Scientist: The surface this binder covers is a helical patch and the neighbouring strands and loop of an ArsR family transcriptional regulator from Staphylococcaceae.

The target is: MEIKTCDIESVDADKVSRVKESMDADAVGKVAAIFKALGEVNRTRIVKALSLEESLCVCDIATIIDATIATTSHHLRSLHGQGIIKSRKEGKMVYYSLDDDHIRQIVSMAFLHQEELTDHDE

The starting minibinder, 68 residues long, is: HESPLARAQRLYRRMQRLAERADDDDEALDQFHDVFLEIVDIVFAAGDPAGDEVLRQINALYLDVPNR

Colleague: All structures and outcomes here are computed predictions, with none confirmed by experiment. Each step mutates the parent sequence, meaning the best design so far, and a mutation carries forward only if it improves on that parent.

Scientist: Binder Asp26, in helix 2, only grazes target Lys92. Would the binder bind better or worse after D26S?

Colleague: Neither; predicted binding is similar, so the parent stays. Ser26 makes no lasting contact with the target, which suggests that the aspartate's glancing touch contributes little.

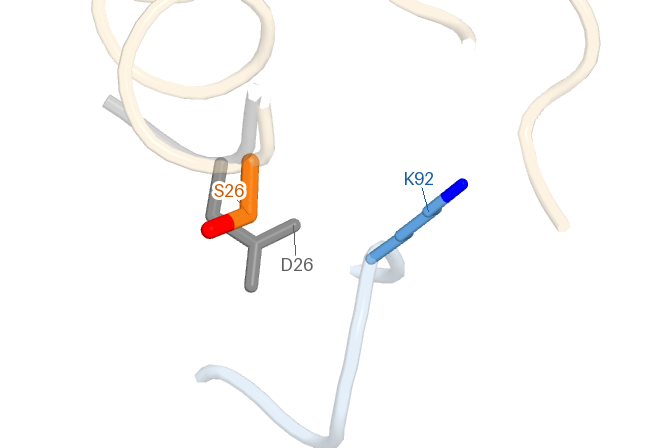
D26S beside target Lys92, with the old side chain in gray, the new one in orange and target residues in blue. Each close-up shows one of several predicted models, with close polar atoms joined by dashes; some don't hold up in repeat predictions, and the text doesn't count them.

Scientist: Binder Leu37, also in helix 2, rests against target Arg77. Should I prioritize L37V when choosing binders to make?

Colleague: No, predicted binding falls. Val37 still meets Arg77, but it is shorter and branches close to the backbone, so it may fit the arginine and its own helix less well.

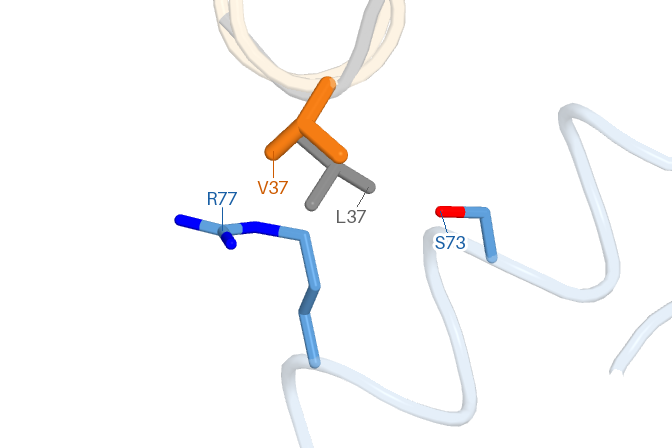
L37V with target Ser73 and Arg77.

Scientist: Further along helix 2, binder Phe44 lies against target His74. How would you categorise F44L?

Colleague: Strongly affinity-reducing, by prediction. The variant has no reliable placement on the target, so its contacts are unknown. Leucine keeps the hydrophobicity, but the histidine may need a broad, flat partner.

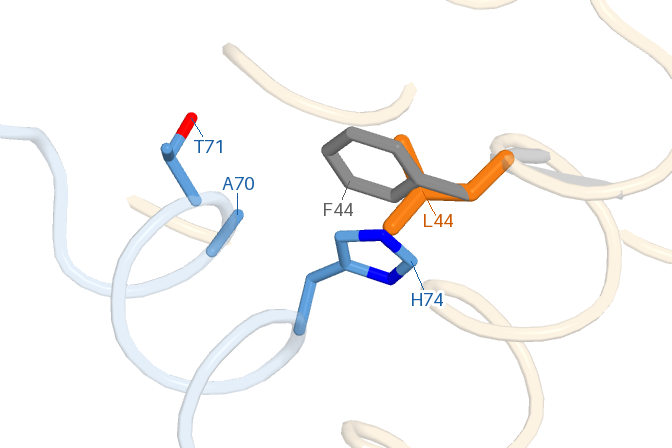
F44L overlaid on the parent's pose, with target Ala70, Thr71 and His74.

Scientist: Back at the binder leucine touching target Arg77, would L37Q be a gain or a loss?

Colleague: A predicted loss. Gln37 also reaches Arg77, though a polar amide is probably a poorer match than leucine for the arginine's hydrocarbon stem.

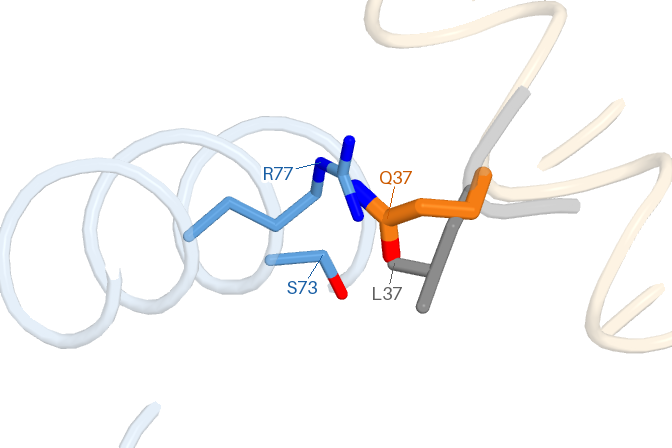
L37Q near target Ser73 and Arg77.

Scientist: Binder Val40, in helix 2, sits against target Ala70 and His74. Is binding better or worse after V40I?

Colleague: It is expected to be about the same, and valine stays. Ile40 keeps both partners, while binder Phe36 loses its contact with Ala70. The extra methyl group seems to fit without any net benefit.

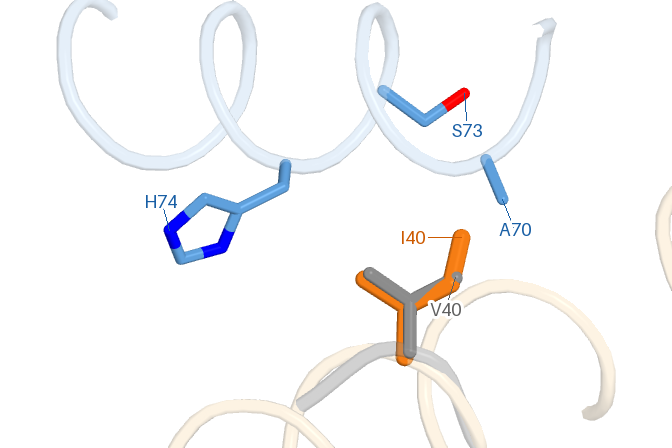
V40I among target Ala70, Ser73 and His74.

Scientist: In helix 3, binder Leu55 just brushes target Ala70. Does L55Y deserve priority?

Colleague: No, modelled binding drops steeply, and no dependable complex emerges. So light a contact doesn't explain that. Perhaps tyrosine's bulk crowds the interface or disturbs the binder's own helices.

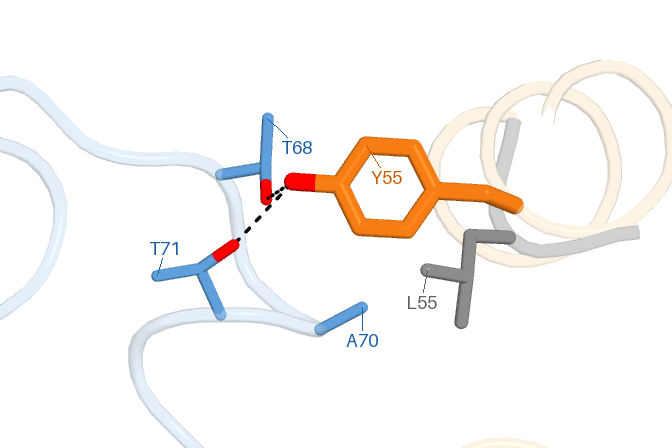
L55Y with target Thr68, Ala70 and Thr71.

Scientist: L37D puts a negative charge where the binder's leucine meets target Arg77. Which category does that fall in?

Colleague: Affinity-reducing in the prediction. Yet Asp37 touches Arg77, forms a salt bridge with it and hydrogen-bonds to target Ser73. Those bonds may not repay the cost of stripping water from a carboxylate, and aspartate is also a poor helix former.

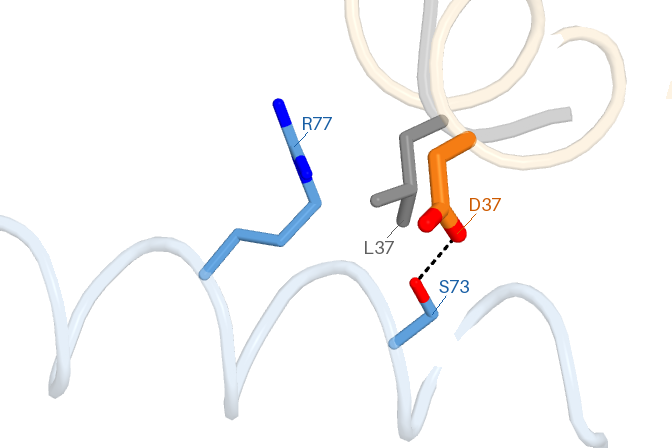
L37D beside target Ser73 and Arg77.

Scientist: And swapping that leucine on Arg77 for an aromatic ring, L37F: gain or loss?

Colleague: A loss in computed binding. Phe37 covers target Ser73 as well as Arg77, so wider contact alone is not enough. The rigid ring may simply suit the space less well.

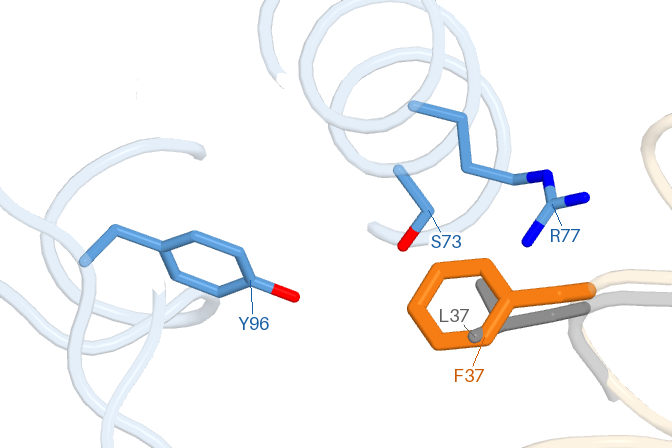
L37F with target Ser73, Arg77 and Tyr96.

Scientist: Binder Phe36, in helix 2, covers target Ile69 and Ala70. Would F36N bind better or worse?

Colleague: Far worse, the prediction says, with no trustworthy bound arrangement. A small polar amide presumably cannot shield those nonpolar side chains as the phenyl ring does.

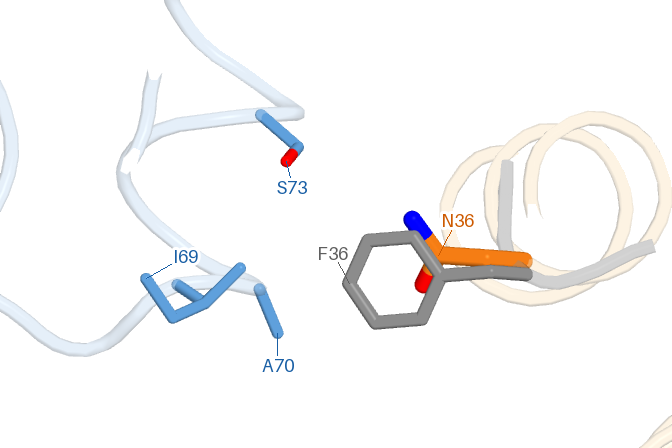
F36N overlaid on the parent's pose, with target Ile69, Ala70 and Ser73.

Scientist: Should I prioritize V40S, at the binder valine touching target Ala70 and His74?

Colleague: No, expected binding falls sharply, and the binder's position becomes uncertain. Since isoleucine is tolerated here, the likely problem is that serine removes nonpolar bulk and puts a hydroxyl in its place.

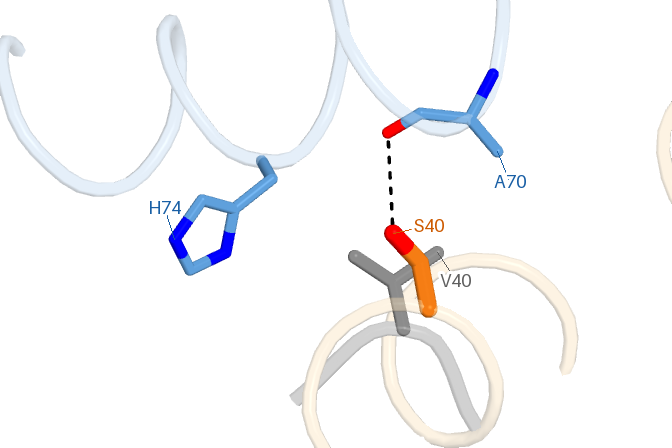
V40S next to target Ala70 and His74.

Scientist: How would you classify L37Y, again replacing the binder leucine against target Arg77?

Colleague: As predicted to reduce affinity. Tyr37 contacts target Ser73 and Arg77, just as phenylalanine does. Smaller, polar, charged and aromatic replacements all reach Arg77 and all fare worse, which points to leucine's particular shape and comfort in a helix.

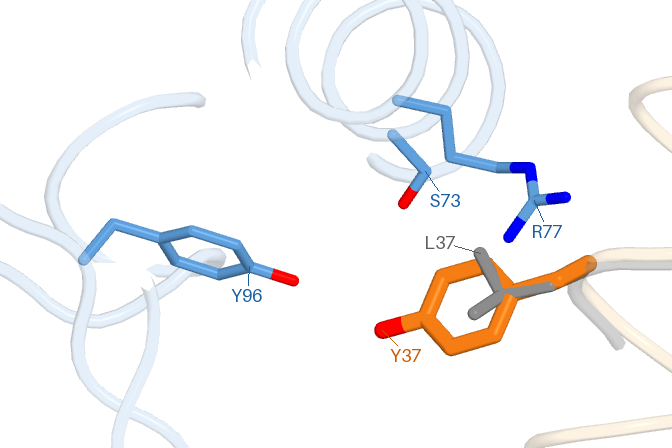
L37Y with target Ser73, Arg77 and Tyr96.

Scientist: Binder Tyr62, in helix 3, leans on target Val58 and Ile69. Is Y62R a gain or a loss?

Colleague: A large predicted loss, leaving no credible pose to inspect. Both target residues are hydrophobic, and a flexible, charged arginine probably makes a poor substitute for a ring against them.

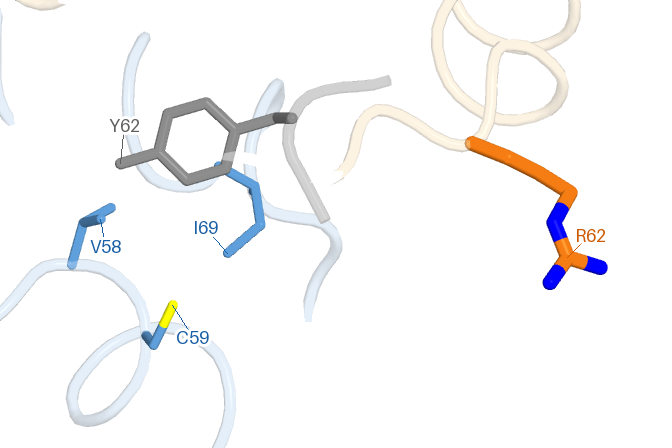
Y62R overlaid on the parent's pose, with target Val58, Cys59 and Ile69.

Scientist: Binder Leu29, in helix 2, touches target Lys92. Better or worse with L29E?

Colleague: Neither; modelled binding is similar, so leucine stays. Glu29 still lies along Lys92, but it is binder Asp23 that gains a salt bridge to that lysine, while binder Leu63 picks up target Ile69. The position seems tolerant, and the added contacts bring no clear advantage.

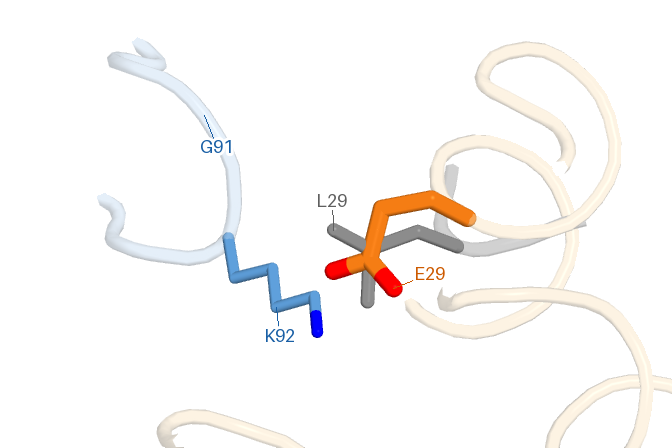
L29E beside target Gly91 and Lys92.

Scientist: V40D introduces an acid where the binder's valine meets target Ala70 and His74. Is that one to prioritize?

Colleague: No, predicted binding is much weaker, and the complex cannot be placed with confidence. Burying a charge there is probably costly. Together with the serine and isoleucine results, this suggests that position 40 needs a nonpolar side chain.

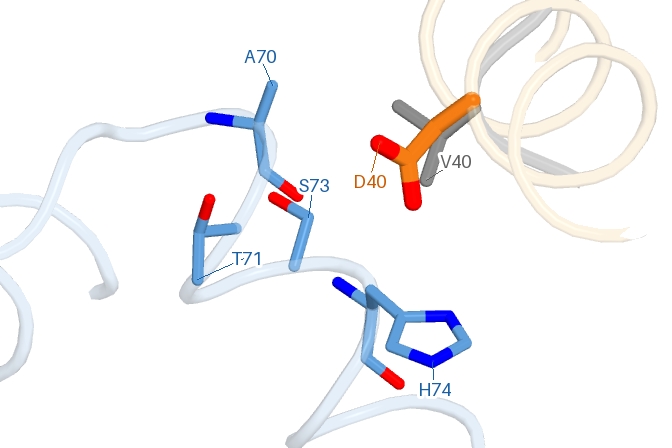
V40D overlaid on the parent's pose, with target Ala70, Thr71, Ser73 and His74.

Scientist: F36H keeps a ring at the binder position covering target Ile69 and Ala70. What is its category?

Colleague: Strongly affinity-reducing, as computed, with no settled binding geometry. Histidine, like asparagine, is smaller and more polar than phenylalanine, so this patch appears to want a large hydrophobic surface.

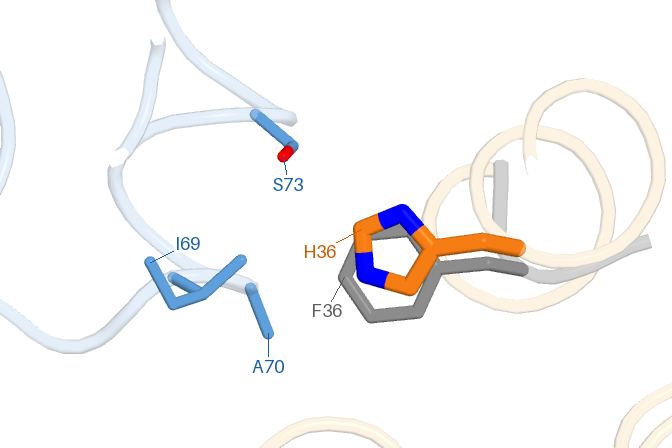
F36H near target Ile69, Ala70 and Ser73.

Scientist: Binder Asn59, in helix 3, touches target Thr68 and hydrogen-bonds to the backbone of Ile69. Would N59D be a gain or a loss?

Colleague: A predicted gain, and it joins the parent sequence. Asp59 nestles against Thr68 and Ile69 and hydrogen-bonds to the backbone of both Ile69 and Ala70. Binder Leu55 also settles onto Ala70. Ile69 and Ala70 begin a target helix, where free backbone NH groups and a partial positive charge likely favor a carboxylate.

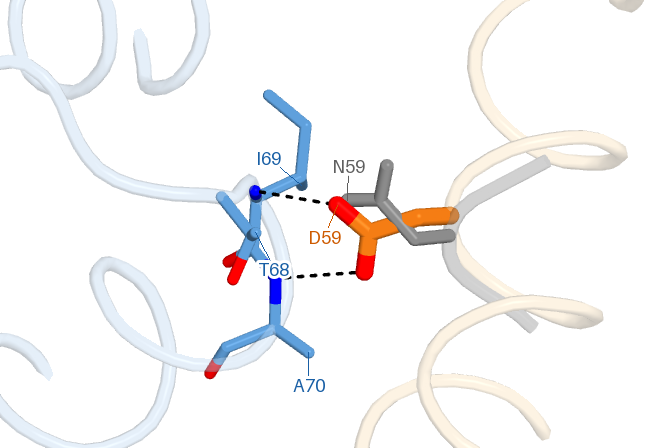
N59D with target Thr68, Ile69 and Ala70.

Scientist: In this parent, binder Phe44 contacts target Thr71 and His74. Would F44H bind better or worse?

Colleague: Much worse in the prediction, with a pose too uncertain to read. Leucine offers hydrophobicity and histidine offers a ring, but neither suffices, so the site probably needs phenylalanine's combination of size, flatness and nonpolar character.

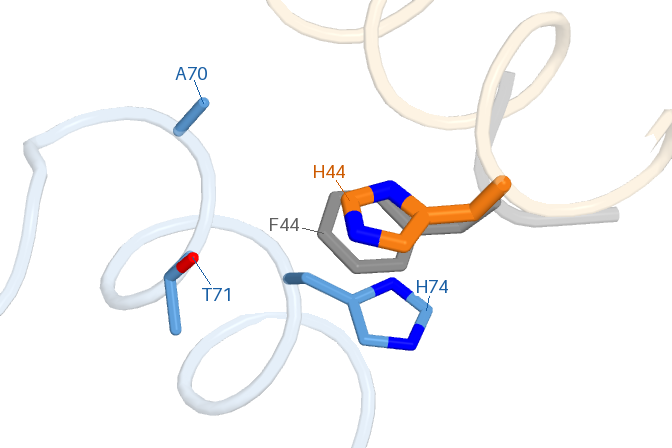
F44H beside target Ala70, Thr71 and His74.

Scientist: Binder Pro66, near the end of helix 3, has no consistent target contact. Should I prioritize P66V?

Colleague: Yes, predicted binding rises, and the mutation is carried forward with N59D. Val66 lies against target Lys92 and Met93. Binder His33 now hydrogen-bonds to the Lys92 backbone and touches target Val94, and binder Asp23 trades its backbone hydrogen bond to Lys92 for a salt bridge. Binder Asp26 loses its salt bridge to that lysine, and Asn67 its contact with it. The benefit may come from valine's nonpolar surface, from releasing proline's constraint on the backbone, or both.

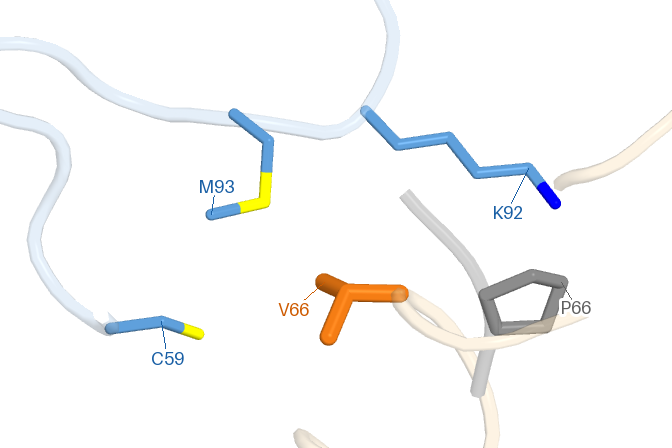
P66V with target Cys59, Lys92 and Met93.

Scientist: Binder Asp59 touches target Thr68 and Ile69 and bonds to the backbone of Ile69 and Ala70. How would you categorise D59F?

Colleague: As heavily affinity-reducing by prediction, so aspartate stays. No convincing complex appears. Phenylalanine's side chain cannot accept those hydrogen bonds, and its bulk may obstruct the start of the target helix.

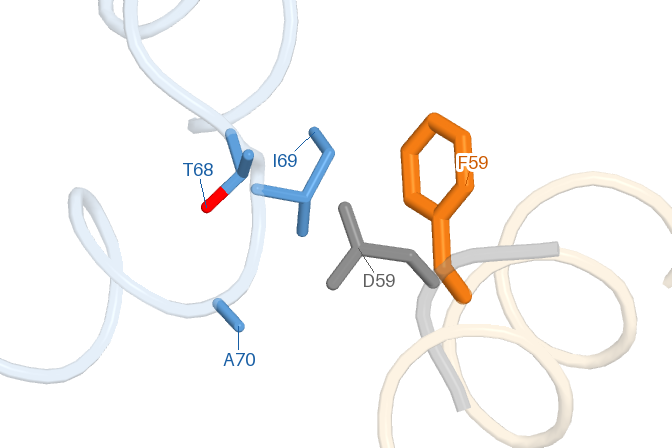
D59F near target Thr68, Ile69 and Ala70.

Scientist: Which design comes out best across these steps?

Colleague: The one carrying N59D/P66V, which has a confidently modelled interface and is predicted to bind far better than the starting design.

Its sequence is: HESPLARAQRLYRRMQRLAERADDDDEALDQFHDVFLEIVDIVFAAGDPAGDEVLRQIDALYLDVVNR

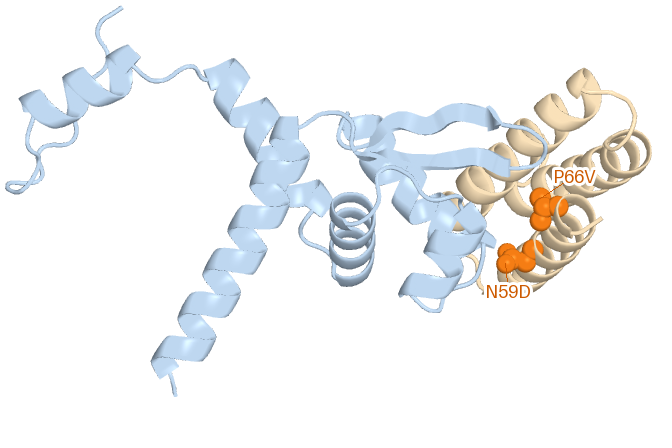
The whole final complex, with the target pale blue, the binder pale orange and the N59D/P66V side chains as orange spheres.

Scientist: So what does this target want from a binder?

Colleague: The predictions favor a hydrophobic centre, with binder Phe36 over target Ile69 and Ala70, Phe44 against Thr71 and His74, and Tyr62 on Val58 and Ile69. Binder position 40 takes valine or isoleucine against Ala70 and His74, and leucine is the best residue tried at 37, beside target Arg77.

Around that centre, they favor aspartate at binder position 59 to meet the exposed backbone of a target helix, and valine over proline at 66, against target Lys92 and Met93. Binder acids also pair with target Arg77, Lys89 and Lys92, though no step isolates those salt bridges. Positions 26 and 29 look more forgiving, at least in the starting design.

The predictions argue against small polar or charged residues in the hydrophobic centre, leucine or histidine in place of Phe44, and bulky rings at 55 or 59. They also caution against choosing a mutation merely because it adds contacts, since the side chain must suit the shape and chemistry of its site.